# Designing a minibinder against a CBS domain protein

The target was a CBS domain containing membrane protein from Eubacteriales.

Target sequence: MNILFFLTPKIEVAYIFDTFTVRQALETLKKRGFSAIPMIDKNGKYIGTVTEGDLLWYVLEHREDDPENFDKVKIKQIVRRKNHCAVRADKKIEELVDLVKNQNFVPVLDDDDRFIGIVTRRVIMQYCTEAMVPNSKGKAIV

Starting binder, a minibinder of 71 residues: DDELDEELEEIDEEHYEAELKIWKEFKEANKNGENDEESEEKRQREYLRKLRAANKEYIKKTEEAEKKFSQ

Backbone model:
């Protein structure tokens, strides 16, 4: 089954721009309670995913710097420790199972590398669970 | 400038509305459409085609606005 059937579309996803400052990214993750957030450019192209771990290590490595730097440094400039691997929109849901072992969601891109949404680990696990436990609709008959 | 910002905000709202409309149409087509692989692929290609067109229009409008107010 194609992944677009399981898509959380971009209009329903919290994301940040690559021009956000470190402080803006921190506040966004804090406000939303997310451990990771997609980052796009002004044209909607997927740049990468920023995690709480990325920001934690940036803050610790720069703790002796002027705190005003958090308002000046752009989020695209920080080191990201893990890649959230993105996929093209033509993939089947079964092809994402191995990816979500190590990432909480899979970014989905069109043919122009534009971010169109995500497929979450939760949705993939729900699909897998339904495939393993058939006939829930038929239990009244049995 | 404030005038550019206002125009970009209108363009952003139009794009959001276009994206929402395209998504809702895709969801409705999947709900009402045939479940065979060929029909699903056709609906998926149409969704992606409409998104690409909307994104190209958005970029065009933002570039035209920036050019208009840069003199």
């Amino acid at each position: 089954m194609n992944i677009l059937f399981f898509l959380t579309p971009k209009i329903e996803v919290a994301y940040i721009f690559d021009t956000f400052t470190v402080r803006q990214a921190l506040e966004t993750l804090k406000k939303r309670g997310f451990s990771a957030i997609p980052m796009i450019d002004k044209n909607g192209k997927y740049i990468g995913t920023v995690t709480e771990g990325d920001l934690l290590w940036y803050v610790l490595e720069h703790r002796e710097d002027d705190p005003e730097n958090f308002d000046k440094v752009k989020i695209k400039q920080i080191v990201r420790r893990k890649n959230h691997c993105a996929v093209r929109a033509d993939k089947k849901i079964e092809e994402l199972v191995d990816l979500v072992k190590n990432q909480n969601f899979v970014p989905v891109l069109d043919d122009d590398d534009r971010f169109i949404g995500i497929v979450t680990r939760r949705v993939i696990m729900q699909y897998c669970t339904e495939a393993m436990v058939p006939n829930s609709k038929g239990k009244a008959i049995v | 400038d404030d005038e550019l910002d206002e125009e970009l905000e209108e363009i952003d709202e139009e794009h959001y509305e276009a994206e929402l409309k395209i998504w809702k149409e895709f969801k409705e087509a999947n709900k009402n459409g045939e479940n065979d692989e060929e029909s699903e692929e056709k609906r998926q290609r149409e969704y992606l085609r409409k998104l690409r067109a909307a994104n190209k229009e958005y970029i065009k409008k933002t570039e035209e606005a920036e050019k208009k107010f840069s003199q």

Every structure and binding outcome I describe came from computational prediction, and none was measured.

## The first helix and the target's Ile11

We began with L20T: a better binder, by prediction. Leu20, on the binder's first helix, had packed against the target's Ile11, and the smaller threonine did the same. Farther away, binder Glu66 gained a salt bridge to target Lys42. That may have helped, though the local contacts did not explain the gain. This variant became the running best.

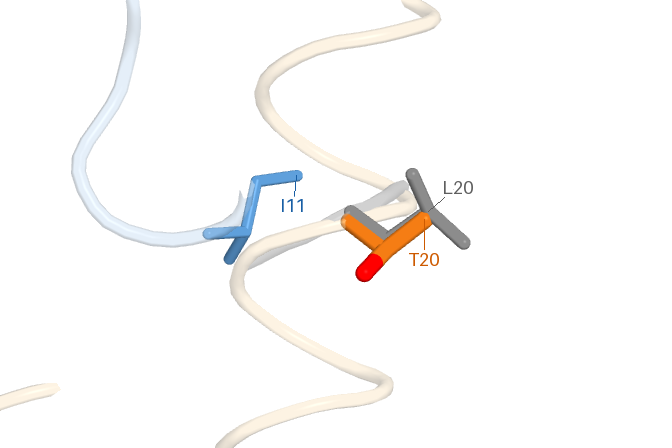
L20T beside the target's Ile11, with the old side chain in gray, the new one in orange and target residues in blue. Only one of the repeated predictions is pictured each time, with dashes for its possible hydrogen bonds; the text counts only contacts that most of the models share.

Honestly, the next mutant, E19P, looked like a big step backward in predicted binding. Binder Glu19 had formed a salt bridge with target Lys10 and rested against Ile11, but the proline variant could not be placed reliably on the target. Proline has no charge to offer lysine and tends to disrupt helices, so either effect could have been responsible. We kept Glu19.

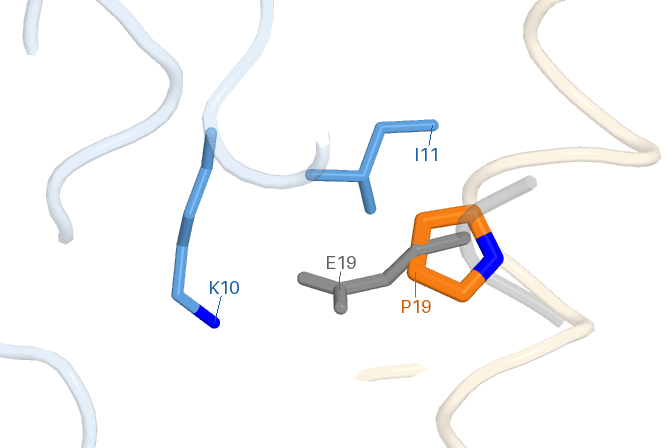
E19P laid onto the earlier design's pose, near target Lys10 and Ile11.

With Y16M, T20W and W23I together, the binder was expected to bind far less avidly than the running best. Its Tyr16, Thr20 and Trp23 had all gathered around target Ile11, with Trp23 also covering Leu7 and Pro9. No trustworthy binding arrangement emerged for the variant. Removing aromatic rings while adding bulk between them probably spoiled the fit, though no single mutation could be blamed. We dropped all three.

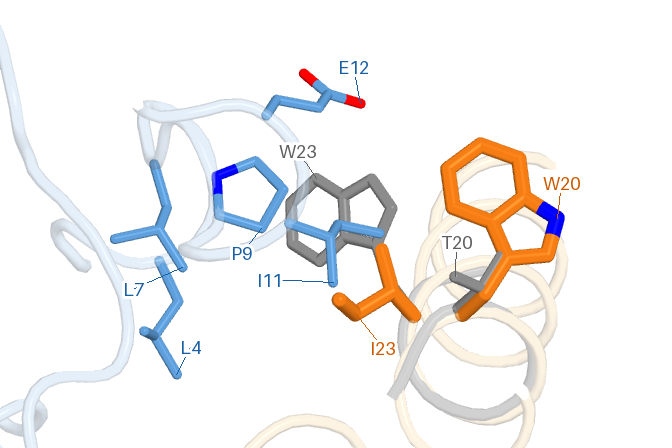
W23I and T20W laid onto the earlier design's pose, with target Leu7, Pro9 and Ile11 among the residues drawn.

## The second helix and the target's loops

We then assessed E25A, K56D and I59T, and the modelled binder outperformed the running best. Position 25 had no lasting contact with the target before or after. On the second helix, Lys56 had also lacked a partner, whereas Asp56 formed a salt bridge with target Arg114, despite sitting near the negative Asp112. Ile59 had leaned on target Asn43, and Thr59 instead hydrogen-bonded to Arg114.

An arginine in a loop welcomes carboxylates and hydroxyls, so I would infer that those partners helped, although the mutations were not tested separately. All three were carried forward.

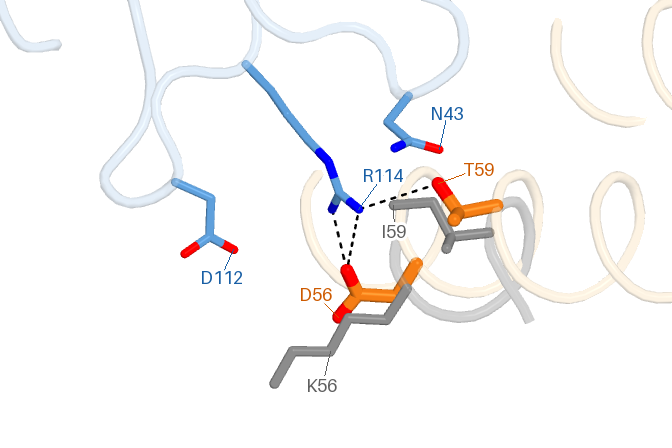
I59T and K56D with target Asn43, Asp112 and Arg114.

The variant with Q44N, R52K and E63D was, in the prediction, a better binder than the running best. Binder Gln44 had been packing against target Asn2 and Leu4; the shorter Asn44 hydrogen-bonded to Asn2 and stayed against Leu4. Lys52 preserved the salt bridge Arg52 had been making with target Asp112, although it lay near the positive Arg114. Glu63 had only grazed target Asn43, while Asp63 paired with Lys42.

The shorter side chains may have placed their polar groups more suitably, but the credit belonged to the set. It became the new running best.

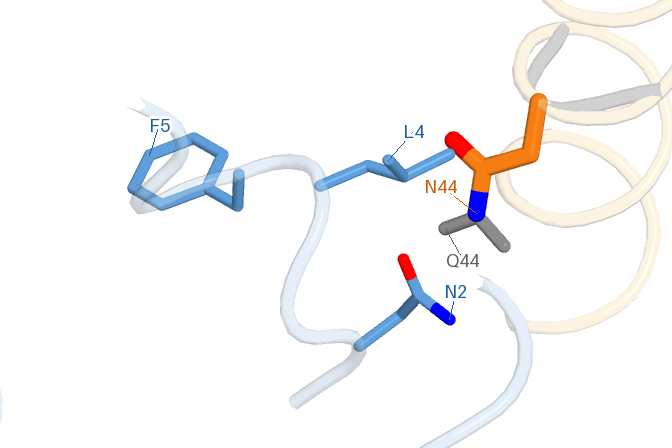
Q44N with target Asn2, Leu4 and Phe5.

## Around the target's Leu4 and Ile11

The form with H15Q, T20S and L48D performed far worse against the target than the running best, as computed. Binder His15 had only brushed target Lys10, and Gln15 made no consistent contact. Ser20, lacking threonine's methyl group, nearly lost touch with Ile11. Leu48 had nestled against target Leu4 and Ala89, which Asp48 hardly reached.

Binder Tyr47 picked up contact with Leu4, but I suspect that could not offset the thinner packing and a charge placed beside nonpolar residues. We discarded the set.

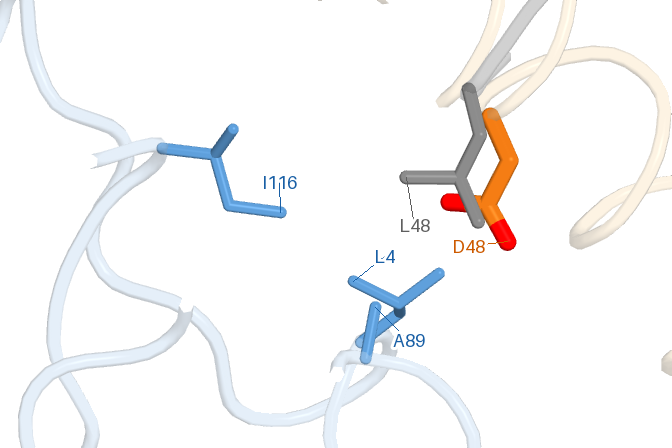
L48D with target Leu4, Ala89 and Ile116.

Next came L48Y alone: a much worse predicted binder. Tyr48 packed against target Ala89 and Asp110 and hydrogen-bonded to Asp111, including its backbone. However, it gave up leucine's contact with Leu4, which binder Tyr47 again took up. New hydrogen bonds were no guarantee of improvement. My reading is that this spot favored leucine's size and nonpolar shape, and Leu48 stayed.

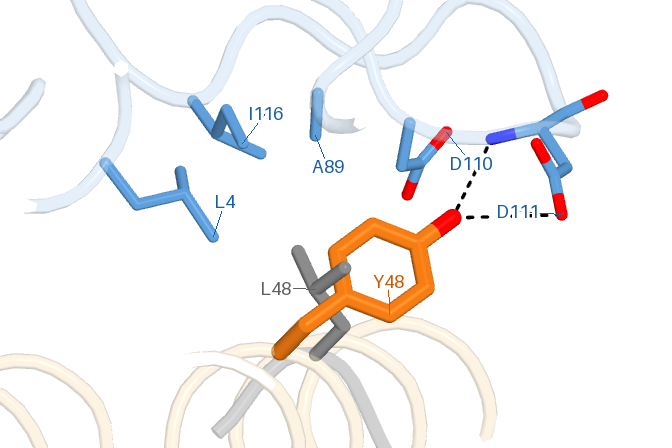
L48Y with target Leu4, Ala89, Asp110, Asp111 and Ile116.

The mutant combining W23G, F26V and E66Q honestly looked like a long step backward in the modelling. Binder Trp23 had covered target Leu7, Pro9 and Ile11, Phe26 had packed against Leu4, and Glu66 had paired with Lys42. The variant's position on the target was left uncertain. Stripping away both rings and a charge, while putting flexible glycine in a helix, plausibly removed too much support. None was retained.

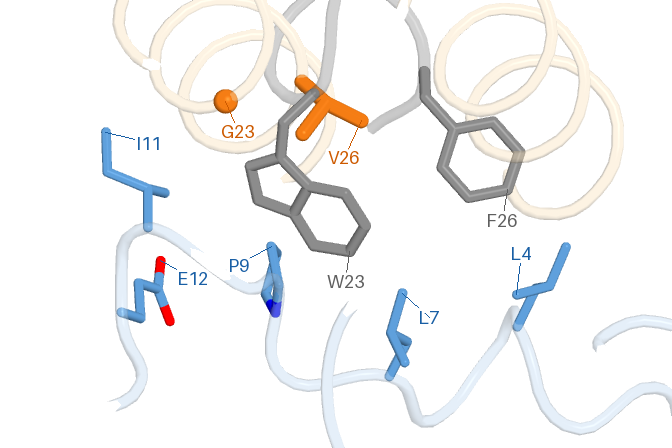
W23G and F26V with target Leu4, Leu7, Pro9, Ile11 and Glu12.

## The target's Lys10 and its neighbors at the interface

The binder with E19D, F26W and T59V was predicted to bind less avidly than the running best. Asp19 still touched target Ile11 but lost the salt bridge to Lys10, presumably because it was too short. Trp26 kept the Leu4 contact and added target Phe5, which binder Asn30 and Glu40 also touched. Val59, with no hydroxyl, exchanged the hydrogen bond to Arg114 for packing against Asn43.

Binder Asn55 also gained a hydrogen bond to the backbone of Asn43, and Asp56 no longer sat close to Asp112. These gains apparently did not cover the losses, so the running best stood.

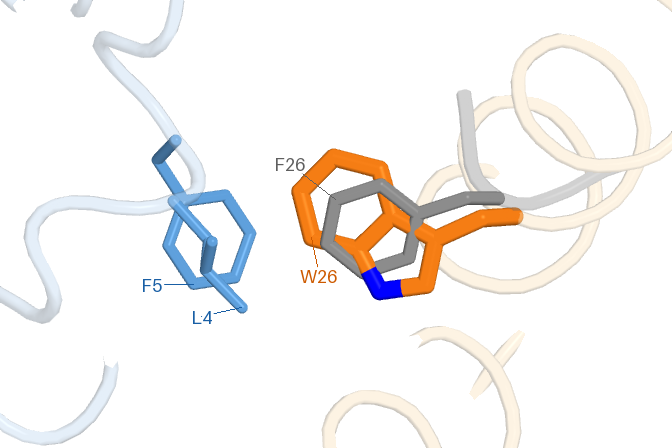
F26W with target Leu4 and Phe5.

We assessed E19D again, now with K52N and D56A, and the binder underperformed the running best in the prediction. Asp19 once more lacked the Lys10 salt bridge. Asn52 traded the bridge to target Asp112 for a hydrogen bond to Arg114, while Ala56 lost its hold on Arg114, as did the unchanged Thr59. Relieving the like-charge encounters at 52 and 56 seemed a poor exchange for the lost pairings. We left this set behind.

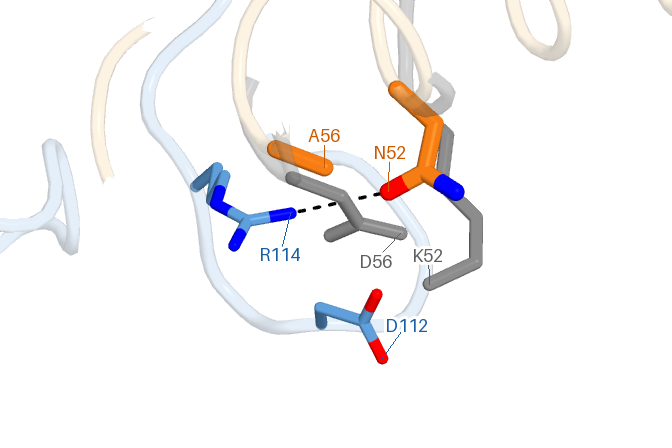
K52N and D56A with target Asp112 and Arg114.

The variant carrying E19M, F26I and D63V was computed to be a far poorer binder than the running best. It removed the acids that had paired with target Lys10 and Lys42, along with the ring against Leu4. No dependable complex was predicted, so I could only infer that these nonpolar replacements failed to make up for what was taken away. We did not keep them.

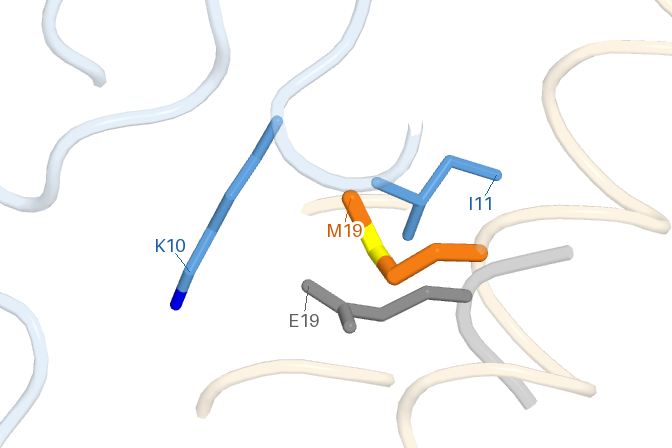
E19M laid onto the earlier design's pose, near target Lys10 and Ile11.

## Acidic residues along the second helix

Against the target, the E40D form was predicted to perform about on a par with the running best. Binder Glu40 had only skimmed target Met1 and Asn2, and Asp40 had no stable contact. There seemed to be little to lose here, and Glu40 remained.

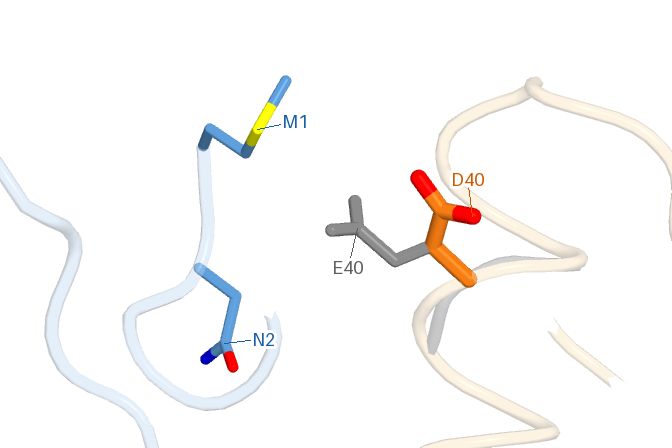
E40D near target Met1 and Asn2.

Then D63N: essentially no change in predicted binding. The neutral Asn63 lost the salt bridge and scarcely touched target Lys42. That bridge therefore seemed dispensable, perhaps because binder Glu66 also served this lysine. It was a useful caution against crediting Asp63 for the earlier gain. With no advantage to the change, Asp63 stayed.

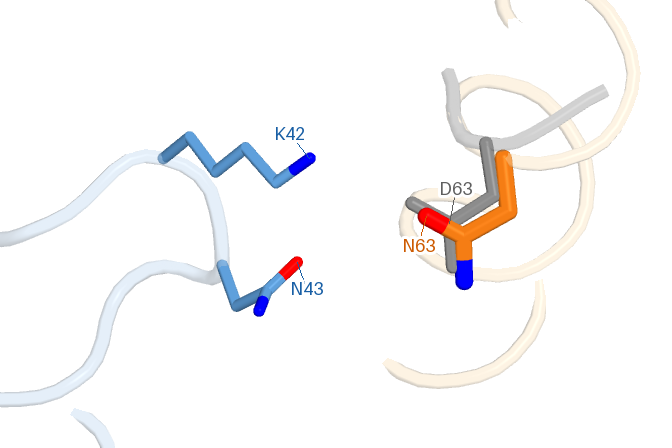
D63N with target Lys42 and Asn43.

Honestly, the D56E mutant looked like a wash in the calculation. The longer Glu56 remained near target Asp112 and lost the salt bridge to Arg114. Meanwhile, binder Asn55 gained a backbone hydrogen bond to Arg114, and Lys52 was no longer close to that arginine's like charge. The changes may have cancelled out, and we retained Asp56.

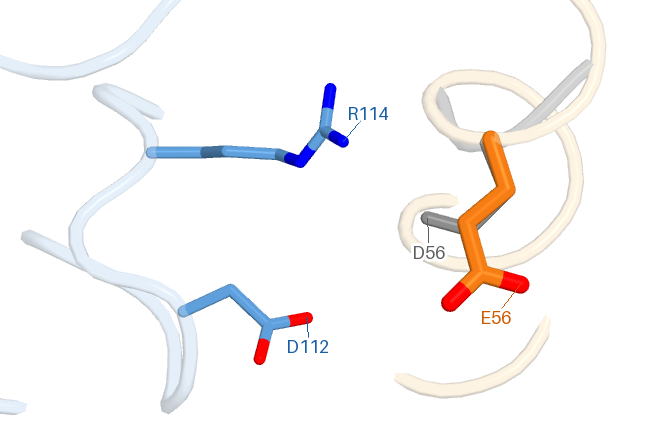
D56E with target Asp112 and Arg114.

## Across both helices

With E19Y, F26V and L48V, the modelled binder was expected to hold the target much less avidly than the running best. Tyr19 removed the charge facing target Lys10, and the valines shortened side chains that had packed against Leu4. No convincing placement was found. Weakening both patches at once was a plausible cause, and the set was rejected.

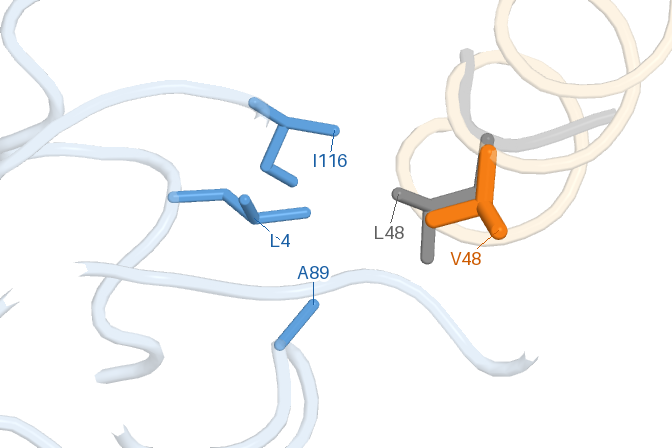
L48V laid onto the earlier design's pose, with target Leu4, Ala89 and Ile116.

We assessed E19D with K52E and E66R, and the binder fell short of the running best in predicted binding. Asp19 lost the Lys10 bridge and now hardly touched Ile11. Glu52 faced the negative target Asp112, and Arg66 faced the positive Lys42, so former salt bridges became like-charge encounters. Repulsion probably contributed, though the shared E19D prevented a clean attribution. These mutations were not adopted.

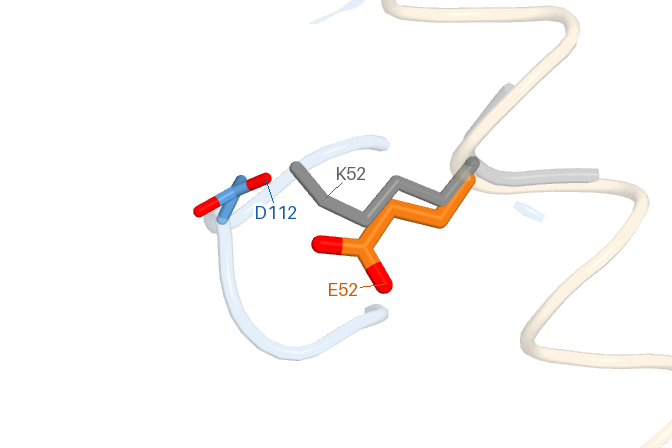
K52E beside target Asp112.

## What the target asked of a binder

The best design overall carried L20T, E25A, Q44N, R52K, K56D, I59T and E63D. It was predicted to bind far better than the starting design, with a confidently modelled interface.

Final sequence: DDELDEELEEIDEEHYEAETKIWKAFKEANKNGENDEESEEKRNREYLRKLKAANDEYTKKTDEAEKKFSQ

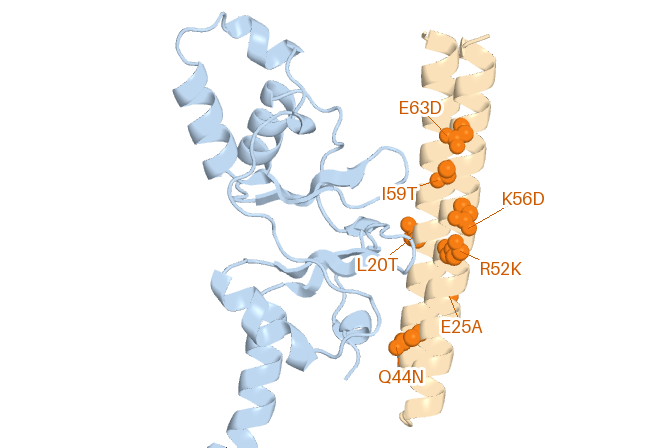
The whole final complex, with the target in pale blue, the binder in pale orange and side chains that differ from the start as orange spheres.

The predictions favored a nonpolar center. On the binder's first helix, that meant aromatic Tyr16 and Trp23 with compact Thr20 around target Ile11, and Phe26 against Leu4. On the second, Leu48 met Leu4 and Ala89, and Leu51 met Ile116.

Around that center, they favored matched polar partners: binder Glu19 for target Lys10, Asn44 for Asn2, a positive residue at 52 for Asp112, Asp56 and Thr59 for Arg114, and an acid at 66 for Lys42. Conservative changes at 40, 56 and 63 made little difference.

The clearest things to avoid were proline at 19 and tyrosine at 48, each tested alone. With less certainty, because the mutations came in groups, the predictions also argued against shortening Glu19, shrinking the aromatic residues or Leu48, and reversing the charges at 52 and 66.